Side chain swaps in a nanobody against a Bacteroidota tetratricopeptide repeat-containing protein

The surface that this nanobody covered on its target, a tetratricopeptide repeat-containing protein from Bacteroidota, consisted mainly of a helix near the C-terminus and the loop leading into it. Acidic side chains crowded the loop and the early part of the helix, while arginine, tyrosine and leucine lay farther along. The target's N-terminus formed one edge.

Target sequence: MNHSEYIKSLENEQMPEGLSVYLQSLWLDKKGEWDRAHGLIDSLPGEDAARLHAYLHRKEGDLSNAGYWYSRVGTDRPDSSLDEEWDELLRYFLGKDGS

Starting nanobody: QVQLQESGGGLVQAGGSLRLSCAASGGIDSIIAMAWFRQAPGKAREFAAGIRVVSGRTDYEDSVKGRFTISRDNAKNTMYLQMNSLKPEDTAVYYCAAASAPYGRRGYEESYYAYWGKGTQVTVSS

Structure prediction before any mutation:
């Protein structure tokens, strides 16, 4: 699935099949299902989960917690908008799926 | 896989201008940032200019600020570097680079970029 197809899928009520757990999290977040988006990655280890933790906590306004997760990834909180960060994360995770 | 092809290098007199192009193909949907690096004879490859794909925000190395302008045509998946007021010290091989990892505040670092072109020579005569 490419970027354009993923964006178009947000017009549907049902999430596409075959998405990685990270892509599922971003999809649910964009649909307004923050708790479900967070729940999918909450217990996952690794840097990729930390990237999503950082974004999701920034979005909810928990900037202290977001800062912790950004430091786990080796960066500061970005100066970009939340929508920009979401799209960059989408591109990152689409690249990891080889799509 | 992302593939990058530079063009537009050449020989120019000091004070002149050149425009470099970098065409991207392959997994282009994963590109988050693109940059130009340059390597002068006998020196390490160094960041010159960068652009974020989503926002269009740009960054420049201090010695090129005001003289170089980076831009990107999203429809063509092509990045440009407009180089004005060229100096002999701008003589270098210029490399196009692309990154698919977020948090591009580290965009000055060579290791941030996973994909590289073969380079194009720019020679500025005095």
């Amino acid at each position: 699935m490419n970027h354009s197809e993923y964006i178009k899928s947000l017009e549907n009520e049902q999430m596409p099949e075959g998405l990685s757990v990270y892509l599922q999290s971003l999809w649910l977040d964009k649909k307004g299902e923050w708790d479900r988006a967070h729940g999918l990655i909450d217990s996952l280890p690794g840097e990729d989960a930390a990237r999503l933790h950082a974004y999701l906590h920034r979005k909810e306004g928990d900037l202290s917690n977001a800062g912790y997760w950004y430091s786990r990834v080796g960066t500061d909180r970005p100066d970009s908008s939340l929508d920009e960060e979401w799209d960059e994360l989408l591109r990152y995770f689409l690249g990891k799926d080889g799509s | 896989q992302v593939q990058l092809q530079e063009s537009g290098g050449g020989l120019v007199q000091a004070g002149g201008s050149l425009r470099l192009s970098c065409a991207a193909s392959g997994g282009i949907d994963s590109i988050i940032a693109m940059a130009w690096f340059r390597q002068a004879p006998g020196k390490a490859r160094e960041f010159a200019a960068g652009i974020r794909v989503v926002s269009g925000r740009t960054d420049y190395e201090d010695s090129v600020k005001g003289r170089f302008t980076i831009s990107r045509d999203n429809a063509k998946n092509t990045m440009y570097l407009q180089m004005n007021s060229l100096k002999p010290e701008d003589t270098a091989v210029y490399y196009c680079a692309a990154a698919s990892a977020p948090y591009g505040r580290r965009g000055y670092e060579e290791s941030y970029y996973a994909y590289w072109g073969k380079g194009t020579q720019v020679t500025v005569s005095s």

All structures were computed, and every verdict on binding was a prediction drawn from a modelled interface, with nothing measured. Residues are numbered sequentially along each chain, without an antibody numbering scheme. Each step made one or more swaps in the nanobody's binding loops, CDR1 to CDR3, and was compared with the template, the best design up to that point.

The first step was Arg52Met in CDR2, where the arginine had formed a salt bridge with the target's Asp79. Set against the template, the variant was predicted to bind less well. It could not be placed reliably on the target. Methionine is long and flexible but uncharged, so the lost charge pair was the likely cost.

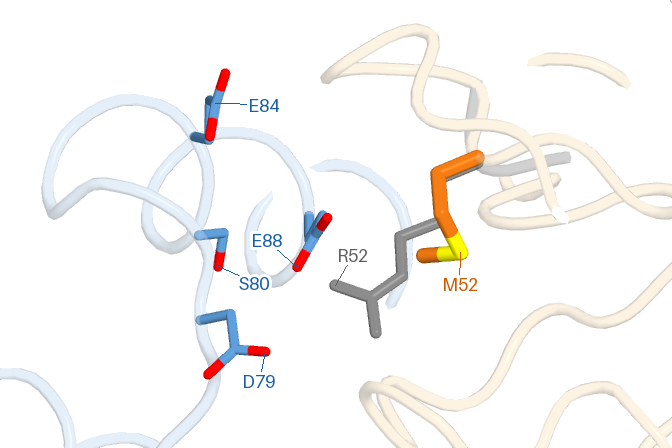
Arg52Met near the target's Asp79, Glu84 and Glu88, with the old side chain gray, the new one orange and target residues blue. These views use one predicted model apiece and draw its polar contacts as dashes; the description keeps to bonds found in a majority of the models.

The next step combined Ile32Phe in CDR1, Val54Tyr in CDR2 and Ala101Ser in CDR3. Ile32 had rested against the target's Glu88, Arg91 and Tyr92, Val54 had lain against Glu84, Asp87 and Glu88, and Ala101 had grazed Tyr92. These swaps left an about equally good binder in the model, so the template stayed. Phe32 kept the same partners, but the nanobody shifted, with Tyr54 meeting the target's Arg91 and Ser101 brushing Arg51. The binder's Pro102 and Tyr103 gained contacts while its Asp29 and Ser55 lost hydrogen bonds, changes that may have cancelled out.

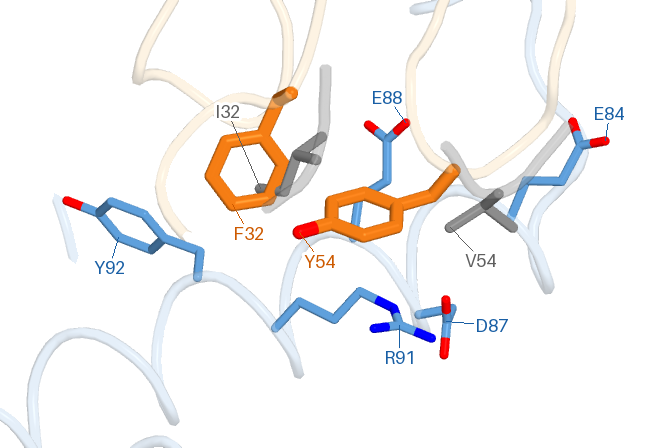
Ile32Phe and Val54Tyr beside the target's Glu84, Asp87, Glu88, Arg91 and Tyr92.

Arg57His replaced a CDR2 arginine that had paired with both Asp79 and Glu84 of the target. Predicted binding strength shrank sharply, and no trustworthy complex emerged. Histidine is shorter and mostly neutral at physiological pH, so it probably could not engage the two acids as arginine had.

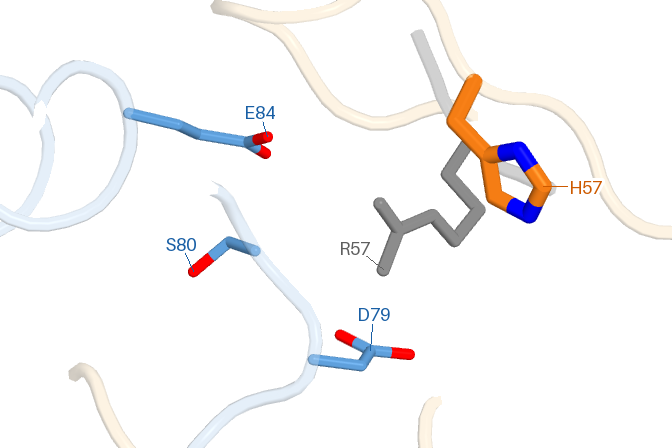
Arg57His with the target's Asp79, Ser80 and Glu84.

Val54Tyr was then combined with Pro102Gly and Glu109Arg, both in CDR3. Val54 had lain against the target's acidic helix, Pro102 had nestled among Arg51, Leu89 and Tyr92, and Glu109 had no steady partner. Computed binding was far inferior to the template's, and the variant's position was uncertain. Glycine removes both the contact surface and the stiffness of proline, a plausible cause, although the three swaps could not be separated.

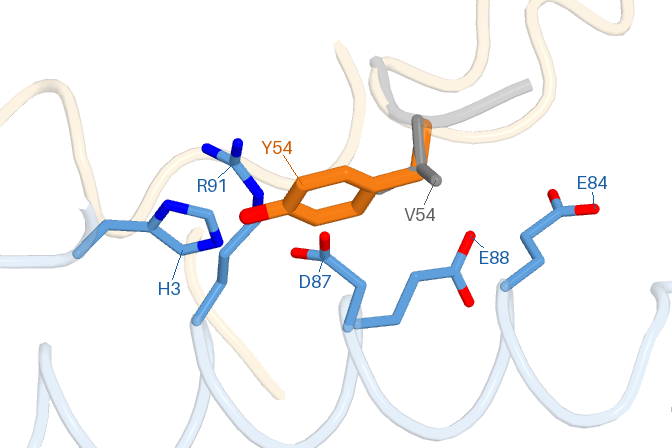
Val54Tyr, laid onto the template's pose, near the target's Glu84, Asp87, Glu88 and Arg91.

Ile28Val shortened a CDR1 side chain that had only skimmed the target's Arg91. The swap left the nanobody with much the same predicted affinity and was not adopted. Valine skimmed Arg91 too, and the binder's Ser55 lost some contact with Glu84. The missing carbon apparently mattered little at this fringe position.

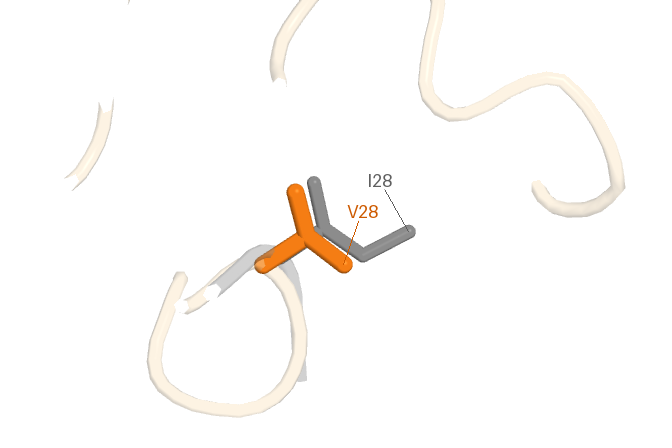
Ile28Val, with no target residue close enough to be drawn.

Ser30Gly in CDR1 came next, together with Val53Pro and Arg57Leu in CDR2. Ser30 had lightly touched the target's Arg91 and Gly95, Val53 had brushed Arg91, and Arg57 had held its two salt bridges. Modelled binding strength fell steeply, with no dependable placement. Leucine cannot pair with an acid, which fitted the histidine result, but glycine and proline could also have disturbed their loops.

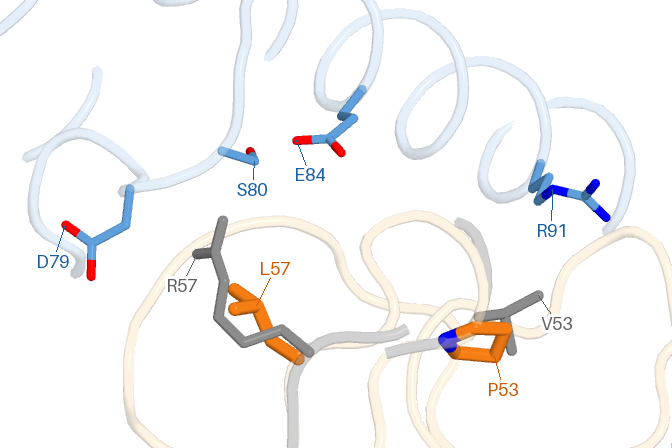
Arg57Leu and Val53Pro with the target's Asp79, Ser80, Glu84 and Arg91.

Arg52Gly removed the whole side chain that had bridged to the target's Asp79. Compared with the template, predicted binding was inferior, and the model settled on no clear arrangement. A long neutral residue and a minimal one had now both fallen short, suggesting that this position needed the arginine's charged tip.

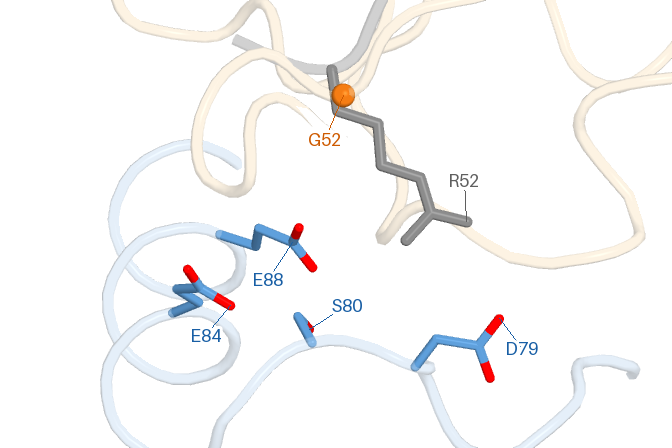
Arg52Gly near the target's Asp79, Ser80, Glu84 and Glu88.

Asp29Glu lengthened an acid in CDR1. The aspartate had sat against the target's Asn2 and His3, hydrogen bonding to the backbone of His3 and, through its own backbone, to Arg91. Swapping in glutamate gave a weaker predicted binder whose pose remained unresolved. Since the charge was unchanged, reach was the likely issue: an extra methylene could carry the carboxylate past its backbone partner.

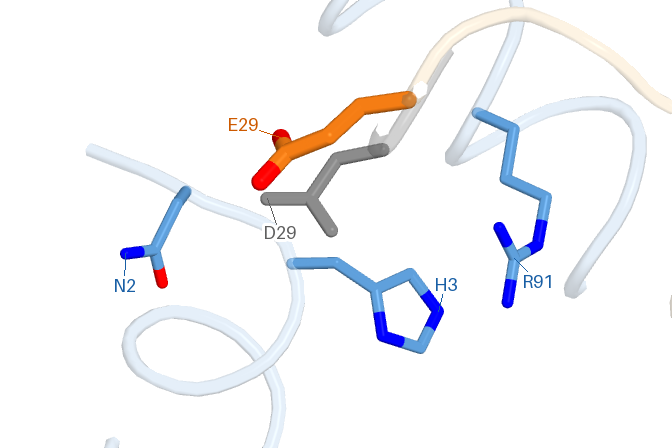
Asp29Glu beside the target's Asn2, His3 and Arg91.

Ala101Ile enlarged the CDR3 residue that had grazed the target's Tyr92. Predicted binding strength grew, and the variant became the template. Isoleucine still met Tyr92 only lightly. Elsewhere, the binder's Asp29 lost its hydrogen bond to His3, Val54 its contact with Glu88, and Arg105 its salt bridge with Asp76. The contacts therefore did not explain the gain, though a branched side chain may have steadied the loop.

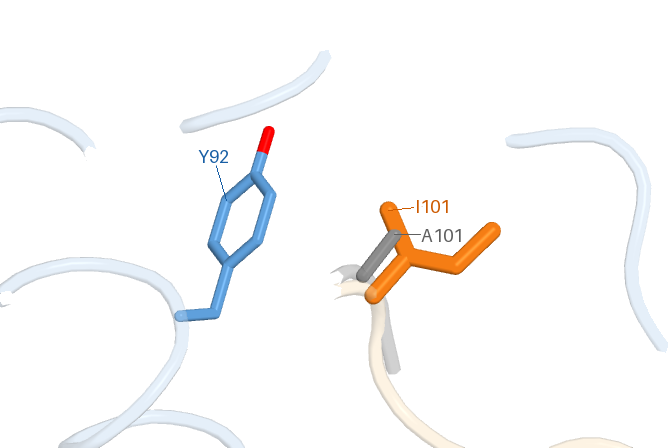
Ala101Ile next to the target's Tyr92.

Ser100Asn changed the neighbouring CDR3 residue, which had also made only glancing contact with the target's Tyr92. Its computed binding was practically indistinguishable from the template's, and serine stayed. Asparagine remained just as marginal, so its amide seemingly found nothing useful to do.

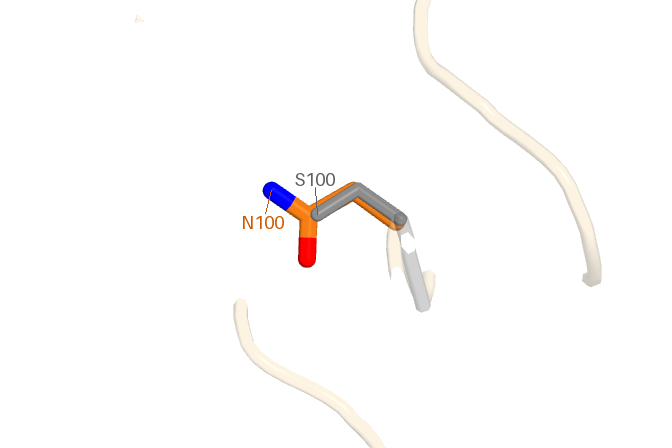
Ser100Asn, with no target residue near enough to appear.

Ile32Lys put a charge in CDR1, where isoleucine had rested against the target's Glu88, Arg91 and Tyr92. This left a far weaker binder in the prediction, without a credible pose. Although Glu88 offered an opposite charge, lysine would also have lain near Arg91 and given up a compact hydrophobic surface. The earlier tolerance of phenylalanine, amid other swaps, likewise pointed to a nonpolar site.

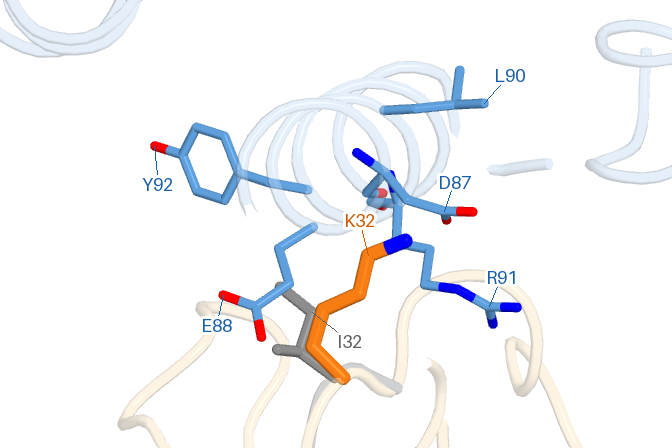
Ile32Lys, laid onto the template's pose, among the target's Asp87, Glu88, Arg91 and Tyr92.

Val54Tyr was next made alone, in a template whose valine touched the target's Glu84 and Asp87. Modelled binding strength rose, and the swap was carried forward alongside Ile101. Tyrosine kept both partners and reached Asp83 as well. The binder's Asp29 regained its hydrogen bond to His3 and its contact with Asn2, and Tyr103 met Val73, while Ile32 lost Tyr92. The broad ring probably covered more of the helix, a benefit that other swaps or the different template may have hidden earlier.

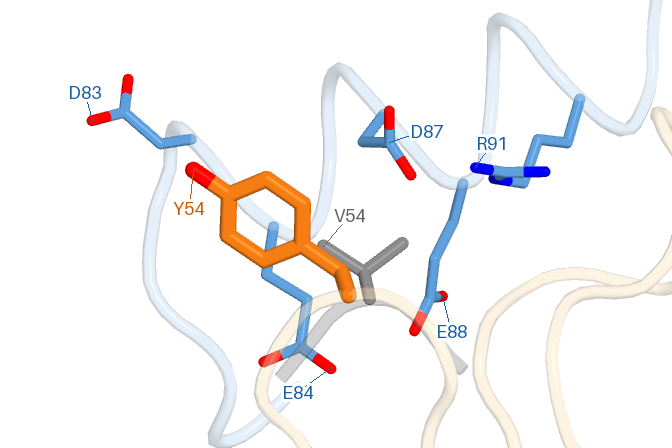
Val54Tyr along the target's Asp83, Glu84, Asp87, Glu88 and Arg91.

Ser30Asp, Arg57Glu and Pro102Ala followed as one step, touching all three loops. Ser30 had brushed the target's Arg91 and Gly95, Arg57 had paired with Asp79, and Pro102 had lain against Glu88, Leu89 and Tyr92. Against the template, predicted binding was much poorer, and no reliable complex formed. Glutamate facing Asp79 would turn attraction into repulsion, though the lost proline ring or the new aspartate could have contributed.

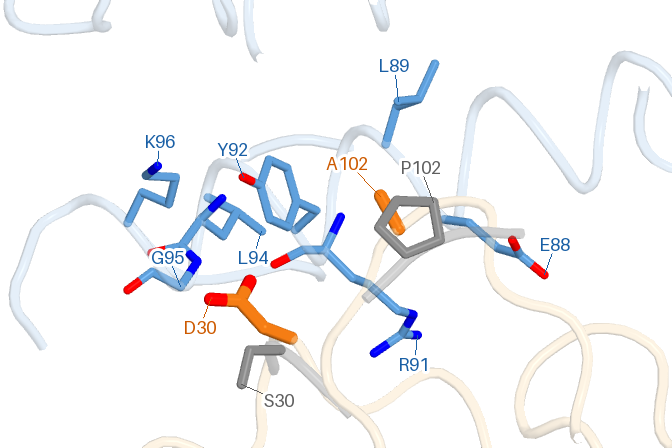
Pro102Ala and Ser30Asp, laid onto the template's pose, near the target's Glu88, Leu89, Arg91, Tyr92 and Gly95.

Another step joined Arg52Val with Pro102Glu and Arg105Leu. In this template, Arg52 paired with the target's Glu84 and Glu88, and Pro102 lay against Glu88, Leu89 and Tyr92. Arg105, in CDR3, bridged to Asp76, hydrogen bonded to the backbone of Arg77 and touched Pro78. The swaps left a much weaker predicted binder that could not be positioned with confidence. Removing two positive charges and adding a negative one probably suited this acidic surface badly, but no single swap could be blamed.

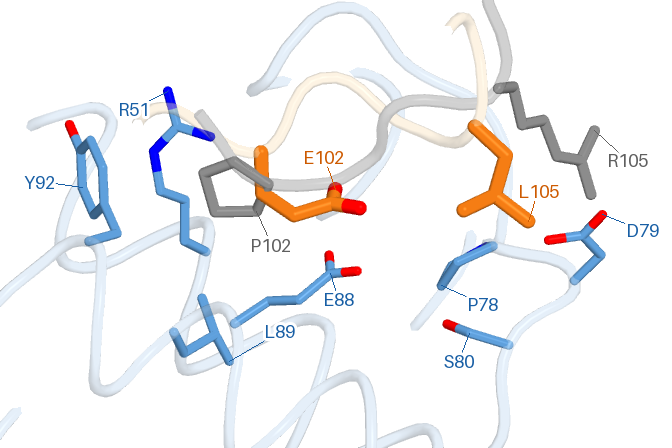
Pro102Glu and Arg105Leu, laid onto the template's pose, with the target's Arg51, Pro78, Asp79, Glu88, Leu89 and Tyr92.

Ile28Val, Ser30Thr and Ile101Val were then made together. All three old residues had made only faint contacts with the target: Ile28 with Arg91, Ser30 with Arg91 and Gly95, and Ile101 with Arg51 and Tyr92. Computed binding strength increased, and all three swaps entered the template. Val28 remained peripheral, but Thr30 settled against Gly95 and Val101 against Tyr92. The binder's Pro102 traded Glu88 for Arg51, and Tyr103 lost Tyr70 and Val73. Ile28Val had been neutral alone in an earlier template, so a snugger fit at positions 30 and 101 seemed the likelier explanation, though neither was isolated.

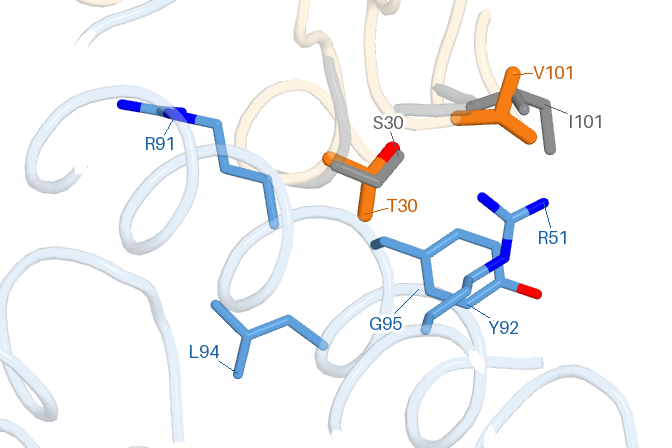
Ser30Thr and Ile101Val with the target's Arg51, Arg91, Tyr92, Leu94 and Gly95.

Val53Ile added a carbon to a CDR2 residue that had just reached the target's Arg91. Predicted binding was on a par with the template's, so valine was retained. Isoleucine made the same faint contact, suggesting that the extra bulk found nothing to fill.

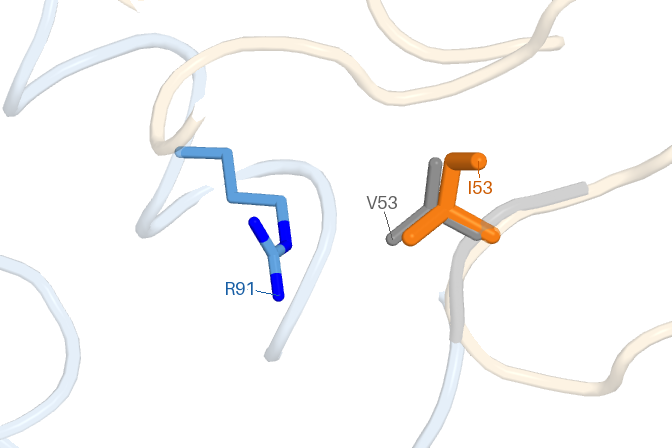
Val53Ile near the target's Arg91.

Thr30Ser, Ser55Thr and Pro102Gly again altered each loop. Thr30 had sat against the target's Gly95, Ser55 had hydrogen bonded to Glu84, and Pro102 had rested on Arg51 and Tyr92. Swapping these in left a far weaker binder by prediction, with its placement in doubt. Serine at position 30 had served in earlier templates, so suspicion fell more on the other two. Every variant lacking Pro102 had fared very poorly, although each also carried other swaps.

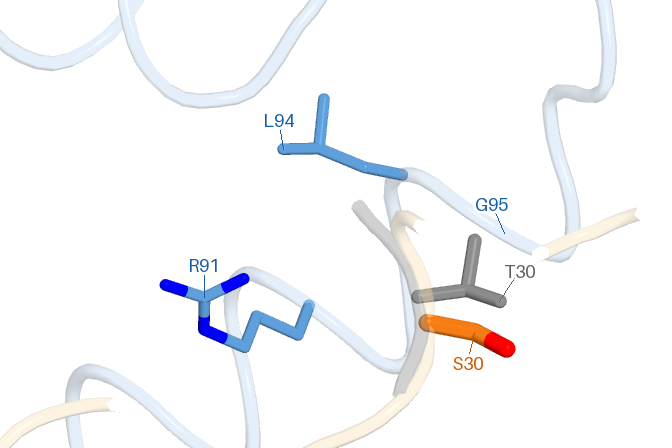
Thr30Ser beside the target's Arg91, Leu94 and Gly95.

Tyr54Lys replaced the CDR2 ring that had covered the target's Asp83, Glu84 and Asp87. Predicted binding strength dropped greatly, and no convincing pose was found. An opposite charge was evidently not enough here. Valine and tyrosine both offered firm nonpolar surface to the helix, which a flexible, strongly hydrated lysine may have failed to supply.

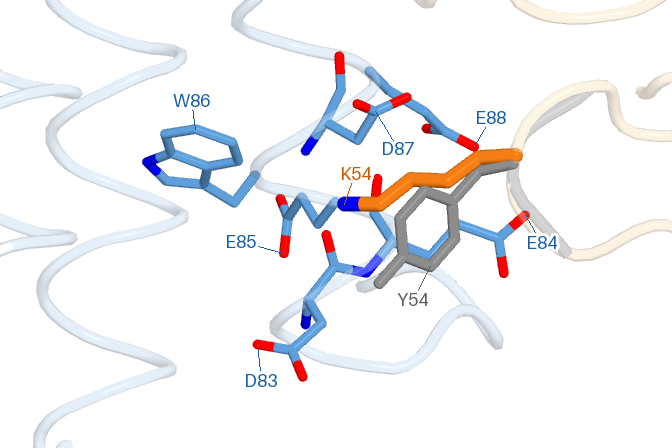
Tyr54Lys, laid onto the template's pose, along the target's Asp83, Glu84, Asp87 and Glu88.

Tyr103Asn changed a CDR3 residue that, in this template, hydrogen bonded through its backbone to the target's Glu88. Set against the template, the variant showed about the same modelled binding, and it was not kept. Asparagine only brushed Thr75 and Asp76. The binder's Arg52 switched from Asp79 to Glu84 and Glu88, and Pro102 exchanged its close fit against Arg51 for a backbone hydrogen bond to it. The ring had already lost its earlier contacts, which may explain why it was dispensable.

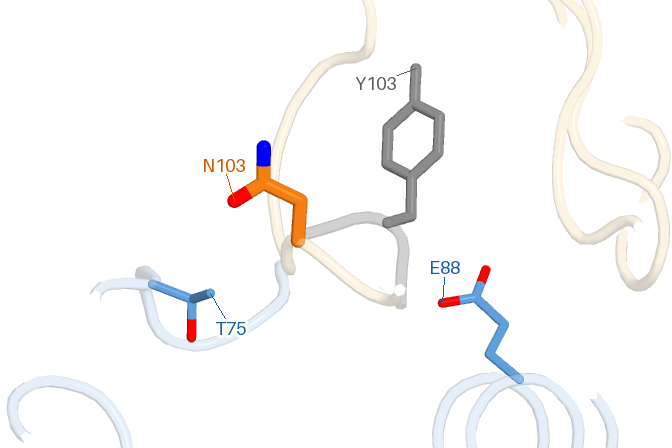
Tyr103Asn with the target's Thr75 and Glu88.

The best design overall carried Ile28Val, Ser30Thr, Val54Tyr and Ala101Val relative to the start. It was predicted to bind far better than the starting nanobody, through a confidently modelled interface.

Final nanobody: QVQLQESGGGLVQAGGSLRLSCAASGGVDTIIAMAWFRQAPGKAREFAAGIRVYSGRTDYEDSVKGRFTISRDNAKNTMYLQMNSLKPEDTAVYYCAAASVPYGRRGYEESYYAYWGKGTQVTVSS

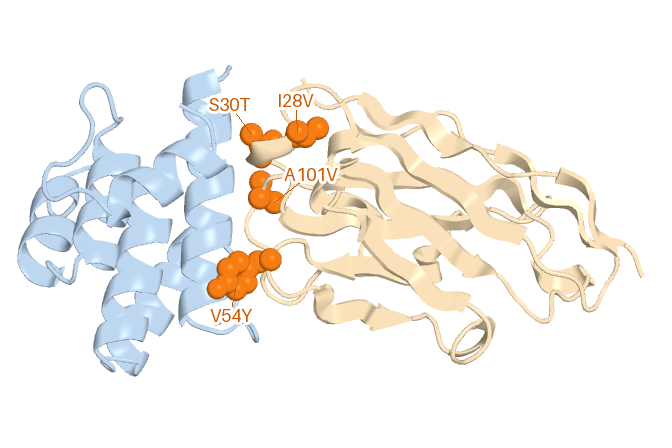
The whole final complex, with the target pale blue, the nanobody pale orange and the side chains that differ from the start as orange spheres.

On this target, the predictions favored arginines at binder positions 52 and 57, facing the target's Asp79 and nearby glutamates. They favored a short acid at 29 for the backbone of His3, a hydrophobic residue at 32 against Glu88 and Arg91, and tyrosine at 54 across Asp83, Glu84 and Asp87. Around the target's Tyr92, they preferred a branched nonpolar residue at 101 and, on the evidence of combined swaps, proline at 102. Thr30 against Gly95, Ser55 bonded to Glu84 and Arg105 bonded to the backbone of Arg77 completed the interface, though none was tested alone.

Binder positions 28, 53 and 100 tolerated conservative swaps, and 103 tolerated the loss of its ring. The predictions argued against removing either CDR2 arginine, lengthening Asp29, or placing lysine at 32 or 54, even with target acids close by.